# Shaping a minibinder against a fumarate reductase subunit

Our target is the fumarate reductase flavoprotein subunit from Enterobacterales.

Here is the target sequence we work with: MKKNSIKLLACLLLIAGTAVAEDAGQFKAGTYSATGQGIGGDVTVTLDIDDKGVVQKATIDAPNETPEVGGDAAKELAKTMTEKKTINVDGVSGATMTSGAVHEASQAAYAQAKAK

And here is our starting minibinder: SELAYMEDMFYNYYQAVKLADKLGDKELKKAIKKAFKKRMEEFFKELEKNGEKKLLKRFKKYYKNFFN

Co-folded model of the target and the binder:
Amino acid sequence: MKKNSIKLLACLLLIAGTAVAEDAGQFKAGTYSATGQGIGGDVTVTLDIDDKGVVQKATIDAPNETPEVGGDAAKELAKTMTEKKTINVDGVSGATMTSGAVHEASQAAYAQAKAK
Amino acid sequence: SELAYMEDMFYNYYQAVKLADKLGDKELKKAIKKAFKKRMEEFFKELEKNGEKKLLKRFKKYYKNFFN
């Protein structure tokens, strides 16, 4: 128990520090889109990202999610991401599958701003 | 609500299948799909029994499309 837990913790700290340092500060300003799997189909997140990696605008297209739950959650997540200028926002209670799709798509879209 | 319950069921199934795929465990993936199918069929019967015709139609559509 102790040996494996200590090695795992040390690896996580090293990976986080090293990975951030190598790619830090290189963003291409632009508009990036990606999809995640929602309950009714694809959920598309589109991010306007500046050259500092700040999210200037987030839009979410989730036409096949439940309107009352998943659809409303997607609208709230887009608003919160835009207001907070980040994809790092909490999921919406009761909309677990839709929130997961949004987060999956957001991470994929954000990663495109760092890709060569 | 029944919509929130369905969201949780689909999310848990989706995460379980992703884990089975990451492990390369085809038998586990088959077992997960079989268990999910059985639970969804039981849920559809309960919706039908309770007269939830609109929800039943919506949930069957989501289930059909989820893992094509």

All the structures and effects on binding that follow are computed rather than measured, so they may be mistaken.

## Step 1: Tyr62Leu

We begin on the binder's third helix, where Tyr62 rests against the target's Gly40 and Thr66, and we swap it for leucine.

By the score, the result is far inferior to the start, which remains our running best. The variant cannot be placed reliably on the target, so we have no new contacts to inspect. Leucine probably lacks the reach and the flat face that tyrosine offers these loops.

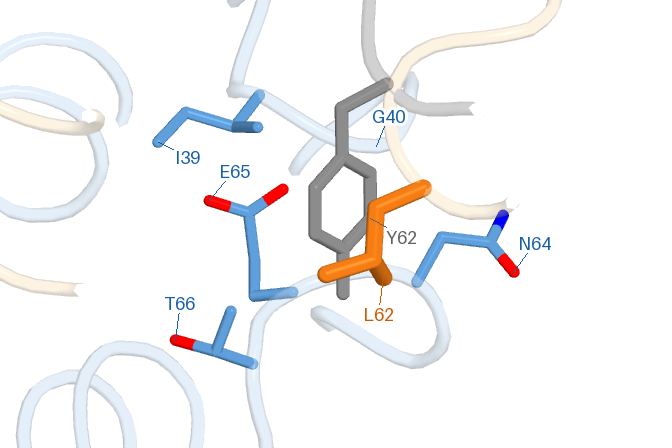
Tyr62Leu, with the old side chain in gray, the new one in orange, and the target's Ile39, Gly40, Asn64, Glu65 and Thr66 in blue. Each close-up shows one of several predicted models, with close polar atoms joined by dashes; the text follows the consensus of the predictions, so the two can differ.

## Step 2: Arg58Leu

One turn back along that helix, Arg58 forms a salt bridge with the target's Glu68. What happens with leucine here?

This design is superior by the score, and we carry it forward as the running best. The salt bridge is gone, and Leu58 sits against the target's Pro67. On the binder's first helix, Leu3 trades target Glu68 for Pro67, while Glu7 leaves target Val69 and hydrogen bonds to Thr66. Covering the nonpolar proline ring may be worth more than a charge pair that competes with water.

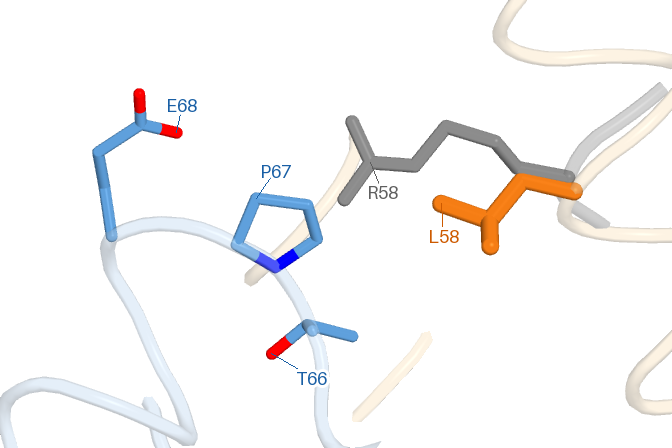
Arg58Leu beside the target's Thr66, Pro67 and Glu68.

## Step 3: Tyr62Arg

In the running best, the binder's Tyr62 touches target Ile39, Gly40 and Thr66, and hydrogen bonds to the backbone of Asn64, Glu65 and Thr66. We try arginine, which is long and can also donate hydrogen bonds.

It proves far inferior by the score, and no dependable model of the complex emerges. With leucine and arginine both falling short, I infer that the site favors a rigid ring with a polar tip.

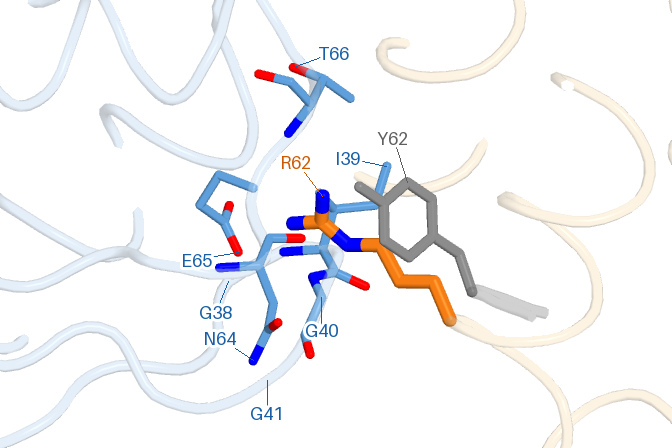
Tyr62Arg laid onto the earlier design's pose, with target residues Gly38 to Gly41 and Asn64 to Thr66.

## Step 4: Tyr11Ser

Let's move to the binder's first helix. Tyr11 lies across the target's Thr96 and Met97, and we replace it with serine.

The swap is inferior by the score. Ser11 still reaches both residues, although the binder's Phe66 loses touch with target Gln37. Serine presumably covers much less of those same two neighbors than an aromatic ring does.

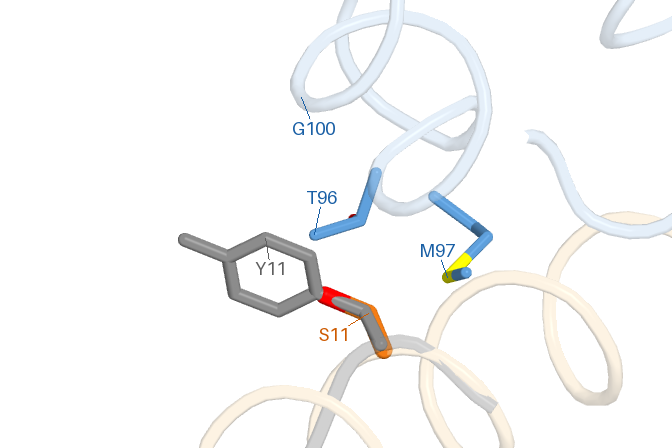
Tyr11Ser with the target's Thr96, Met97 and Gly100.

## Step 5: Leu3Trp

Near the binder's N terminus, Leu3 nestles among the target's Thr66, Pro67 and Val69. We put in tryptophan, a larger hydrophobic residue.

By the score, this is greatly inferior. Trp3 keeps Thr66 and Val69 but loses Pro67. Other binder residues give up target contacts too: Leu58 leaves Pro67, Glu7 no longer packs against Thr66, and Tyr62 loses its hydrogen bond to the Glu65 backbone. The bulky ring seems to disturb the fit along this whole loop.

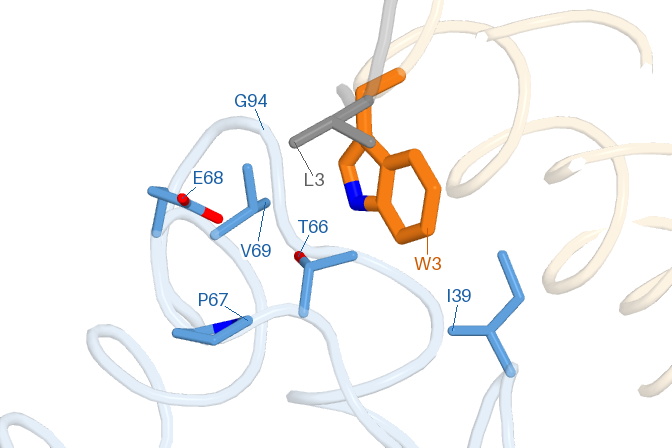
Leu3Trp among the target's Ile39, Thr66, Pro67, Glu68, Val69 and Gly94.

## Step 6: Glu7Asp

Now consider the binder's Glu7. On the target, it hydrogen bonds to Thr66, Thr98 and the backbone of Met97 and Thr98, presses against Thr66 and Ala95, and sits near the like charge of Glu65. Aspartate offers the same acid on a chain one carbon shorter.

That small swap leaves the design far inferior by the score, with no trustworthy placement on the target. The likely reason is reach, since the carboxylate has to arrive at backbone groups that have little freedom to come and meet it.

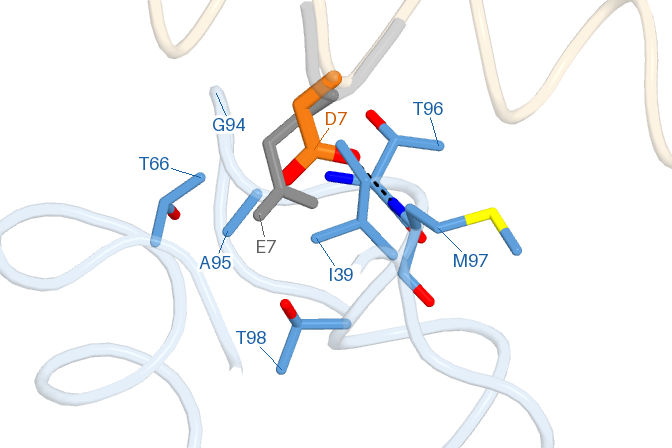
Glu7Asp with the target's Ile39, Thr66 and Gly94 to Thr98.

## Step 7: Leu58Lys

Back on the binder's third helix, Leu58 covers the target's Pro67. We exchange it for lysine.

Lysine is inferior by the score, so leucine stays. Lys58 only grazes target Thr66. The binder's Leu3 also lets go of Pro67, its Glu7 shifts its packing from target Thr66 to Val69, and its Tyr62 loses the hydrogen bond to the target's Asn64 backbone. Leucine now ranks above both arginine and lysine, which suggests that nonpolar contact with the proline is what counts here.

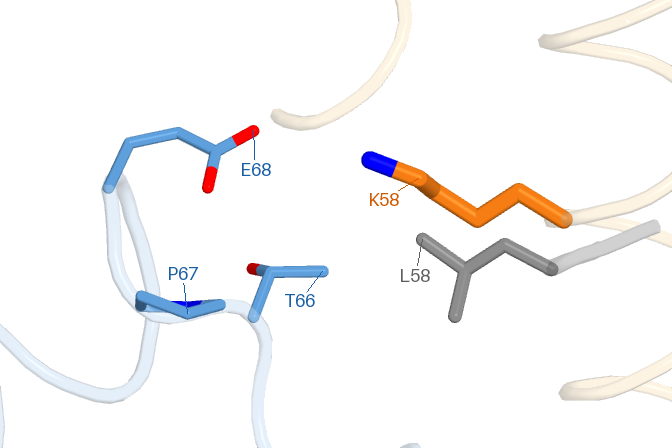
Leu58Lys near the target's Thr66, Pro67 and Glu68.

## Step 8: Glu7Leu

We return to the binder's Glu7, which hydrogen bonds to target Thr66, Met97 and Thr98 while lying close to the negative Glu65. Leucine would remove both the like charge and the polar end.

The outcome is far inferior by the score, and the prediction cannot settle on a binding arrangement. Any relief from repulsion is apparently outweighed by leaving the target's polar groups without a partner.

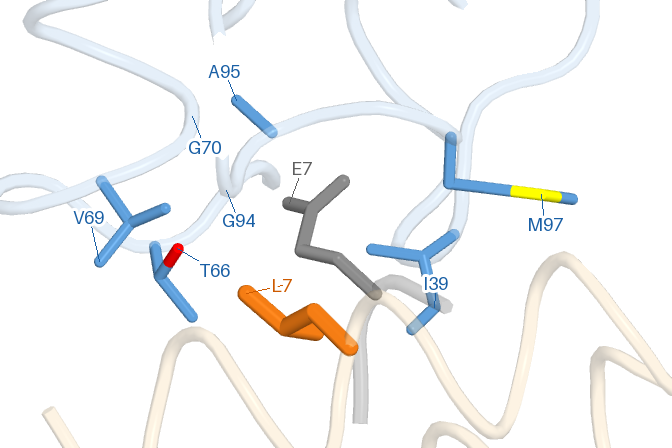
Glu7Leu with target residues including Thr66, Val69, Ala95 and Met97.

## Step 9: Glu7Phe

Besides its hydrogen bonds, the binder's Glu7 makes close contact with target Thr66 and Ala95. Suppose we offer those surfaces a phenylalanine ring.

By the score, this variant is inferior by a wide margin, and its position on the target is too uncertain to read. The ring has length but no carboxylate, while aspartate has the carboxylate without the length. The site appears to need both.

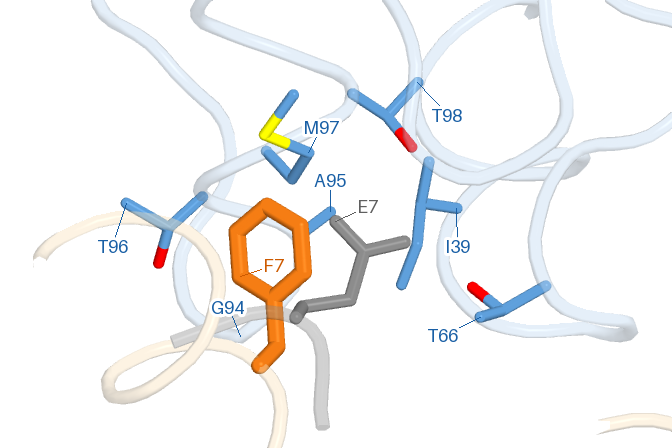
Glu7Phe laid onto the earlier design's pose, with the target's Ile39, Thr66 and Gly94 to Thr98.

## Step 10: Tyr14Arg

Further along the binder's first helix, Tyr14 leans on the target's Gln37 and Met97 and hydrogen bonds to its Glu104. Arginine brings a positive charge into that neighborhood.

The design comes out inferior by the score. Arg14 touches Gln37 and hydrogen bonds to its backbone, but it leaves Met97 and forms no salt bridge with Glu104. Elsewhere in the binder, Glu7 gains a backbone hydrogen bond to target Thr96, Tyr62 loses its bond to the target's Thr66 backbone, and Phe66 comes off Gln37. The new bonds seem a poor exchange for what tyrosine provides.

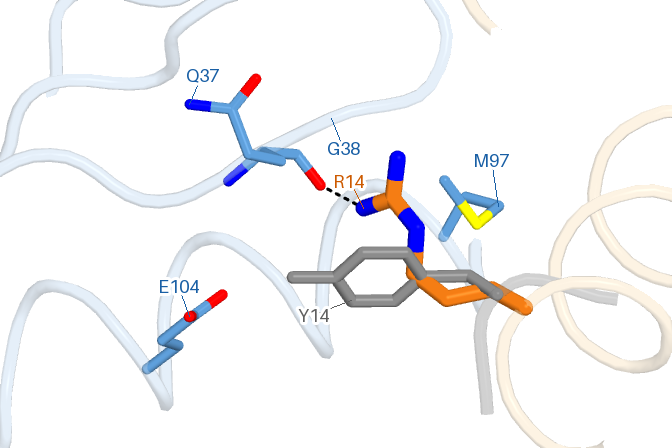
Tyr14Arg with the target's Gln37, Gly38, Met97 and Glu104.

## Step 11: Tyr14Phe

At the same binder position, phenylalanine keeps the ring that meets target Gln37 and Met97, and drops the hydroxyl that meets Glu104.

This, too, is inferior by the score. Phe14 holds on to Gln37 and Met97, but the hydrogen bond is gone, the binder's Phe10 slips off Met97, and its Phe66 off Gln37. Both swaps at this position lose the link to Glu104, so that bond probably matters.

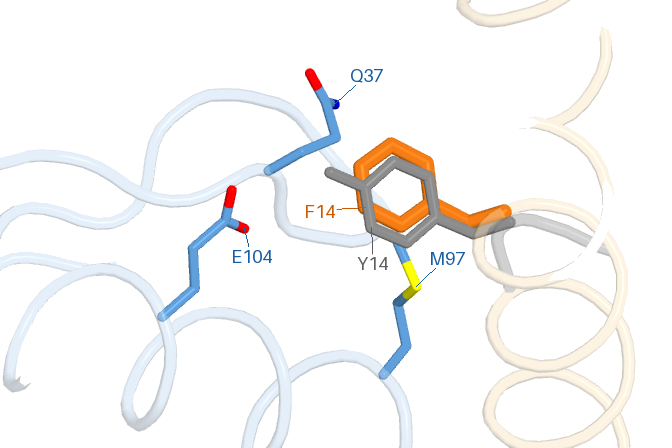
Tyr14Phe beside the target's Gln37, Met97 and Glu104.

## Step 12: Ala35Asp

Next we visit the binder's second helix, where Ala35 makes no lasting contact with the target. We change it to aspartate.

The variant is far superior by the score and becomes the running best, with Leu58 still in place. Asp35 makes no lasting target contact either. The change we see is a new hydrogen bond from the backbone of the binder's Phe66 to target Gln37, which hardly explains so large a gain. The swap might affect how the binder's helices settle together, but that is conjecture.

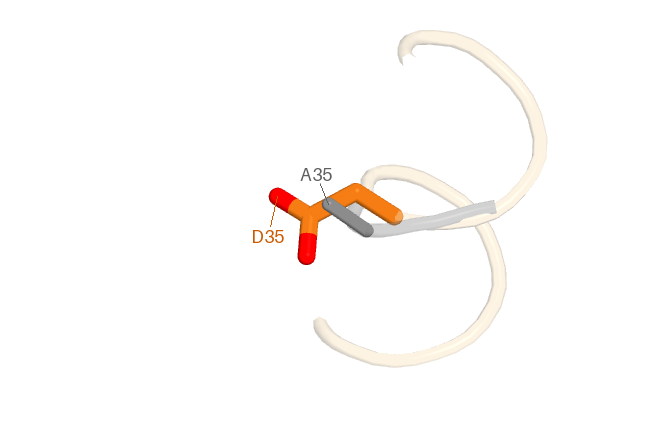
Ala35Asp, with no target residue close enough to be drawn.

## Step 13: Phe59Leu

On the binder's third helix, Phe59 just brushes the target's Ile39. We substitute leucine.

The two designs are about level by the score, and the running best keeps phenylalanine. Leu59 has no persistent contact with the target, which suggests that the glancing touch on Ile39 contributes little.

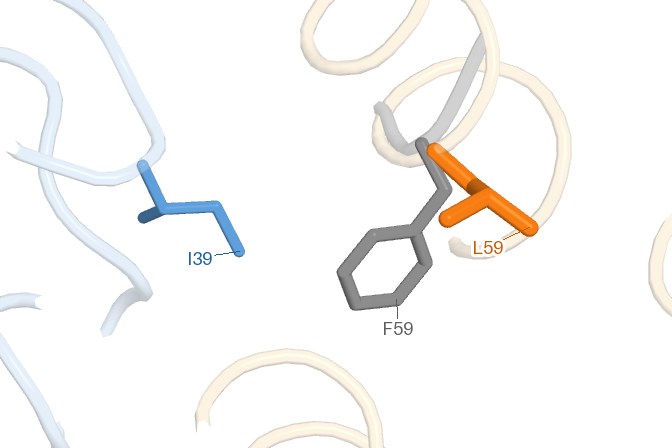
Phe59Leu with the target's Ile39.

## Step 14: Asp8Glu

Asp8, on the binder's first helix, hydrogen bonds to the target's Thr96. Glutamate extends that acid by one carbon.

By the score, little changes, so we keep aspartate. Glu8 only skims Thr96, and the hydrogen bond disappears. Perhaps water serves that threonine about as well as the binder does.

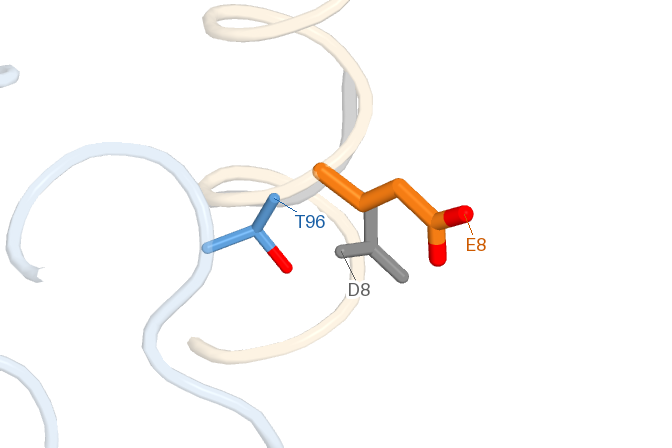
Asp8Glu next to the target's Thr96.

## Step 15: Phe10Arg

On the same helix, the binder's Phe10 sits against the target's Ile39 and Met97. We swap in arginine.

Here the design is far inferior by the score, and we get no convincing placement on the target. Isoleucine and methionine form a greasy patch, and putting a charge against it probably costs both the ring's packing and the water around the arginine.

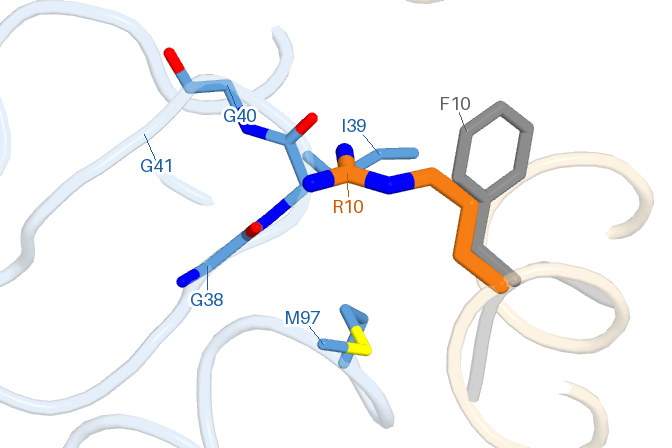
Phe10Arg laid onto the earlier design's pose, with the target's Gly38, Ile39, Gly40, Gly41 and Met97.

## Step 16: Glu7Leu

This swap comes up again, now in a binder carrying Asp35. Its Glu7 still hydrogen bonds to target Thr66, Thr98 and the backbone of Met97 and Thr98.

Once more leucine is far inferior by the score, with no reliable complex to examine. Whatever Asp35 contributes, it does not seem to make up for those hydrogen bonds.

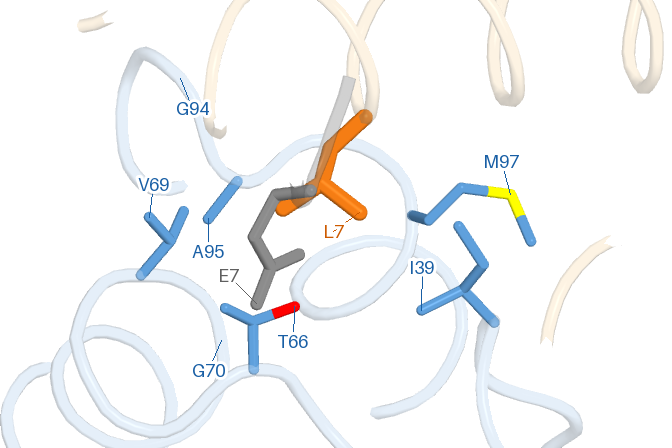
Glu7Leu with the target's Ile39, Thr66, Val69, Gly70, Gly94, Ala95 and Met97.

## Step 17: Asp8Leu

Now we try leucine next door, in place of the binder's Asp8 and its hydrogen bond to target Thr96.

The result is roughly a tie by the score, and the running best stands. Leu8 rests against Thr96, whose methyl group can suit a nonpolar neighbor. With aspartate, glutamate and leucine faring alike, this position looks tolerant.

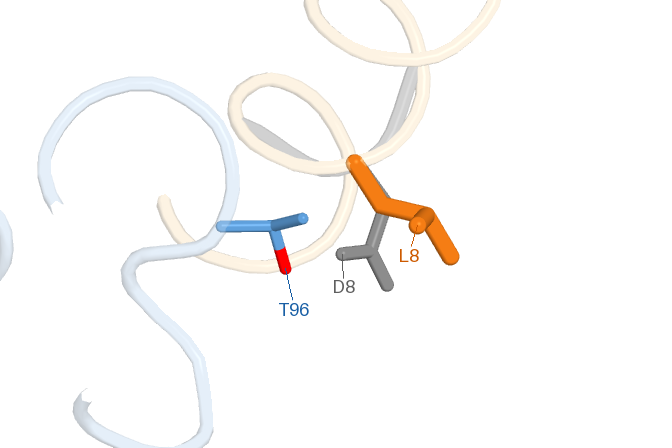
Asp8Leu beside the target's Thr96.

## Step 18: Ala4Ser

Ala4, on the binder's first helix, lies against the target's Gly94. Serine adds a hydroxyl to it.

Neither version is clearly superior by the score, so alanine stays. Ser4 keeps the contact and adds a hydrogen bond to the Gly94 backbone. That bond may only repay the cost of taking the hydroxyl out of water.

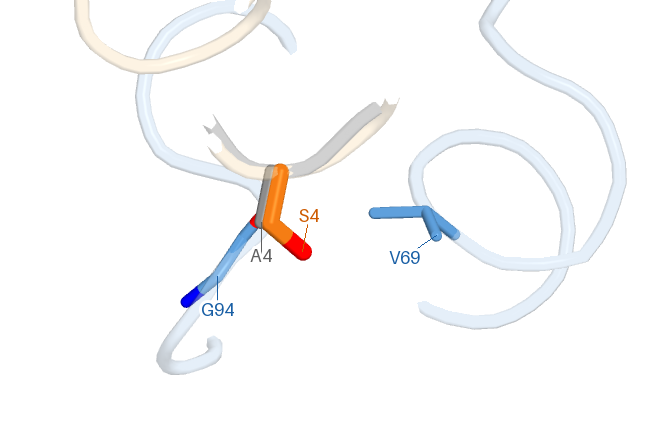
Ala4Ser with the target's Val69 and Gly94.

## What this target wants from a binder

Our best design overall carries Ala35Asp + Arg58Leu. It is far superior to the start by the score, and its interface is predicted with confidence.

Here is its sequence: SELAYMEDMFYNYYQAVKLADKLGDKELKKAIKKDFKKRMEEFFKELEKNGEKKLLKLFKKYYKNFFN

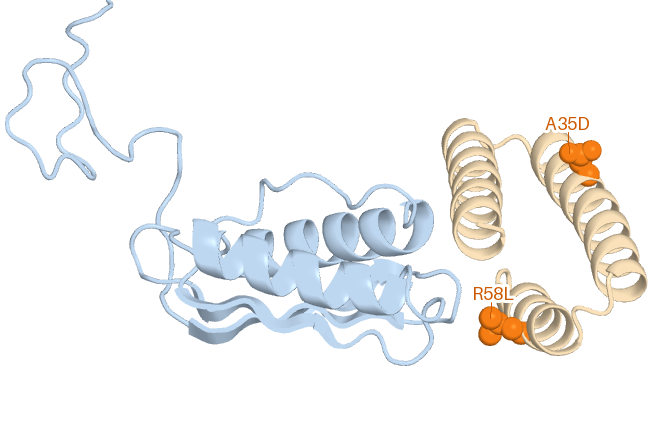
The whole final complex, with the target in pale blue, the binder in pale orange, and the side chains changed by Ala35Asp + Arg58Leu as orange spheres.

So what should you take away? The predictions favor glutamate at binder position 7, long enough to bring its carboxylate to the target's Thr66, Thr98 and the backbone of Met97 and Thr98. They also favor aromatic rings on the binder: Phe10 on target Ile39 and Met97, and Tyr11 on target Thr96 and Met97. At binder positions 14 and 62 they favor tyrosine, whose hydroxyl reaches the target's Glu104 in the first case and its backbone from Asn64 to Thr66 in the second.

Around the target's Pro67, the preference is for medium-sized nonpolar side chains, namely leucine at binder positions 3 and 58. Aspartate is favored at binder position 35, for reasons the contacts leave open. Binder positions 4, 8 and 59 tolerate the swaps we try. The binder's Lys18 pairs with target Glu104, and its Phe66 meets target Gln37, Ile39 and Met97, but no step tests either one.

The predictions argue against shortening the binder's Glu7 or making it nonpolar, putting positive charge at positions 10, 14, 58 or 62, crowding position 3 with tryptophan, and trimming the interface tyrosines.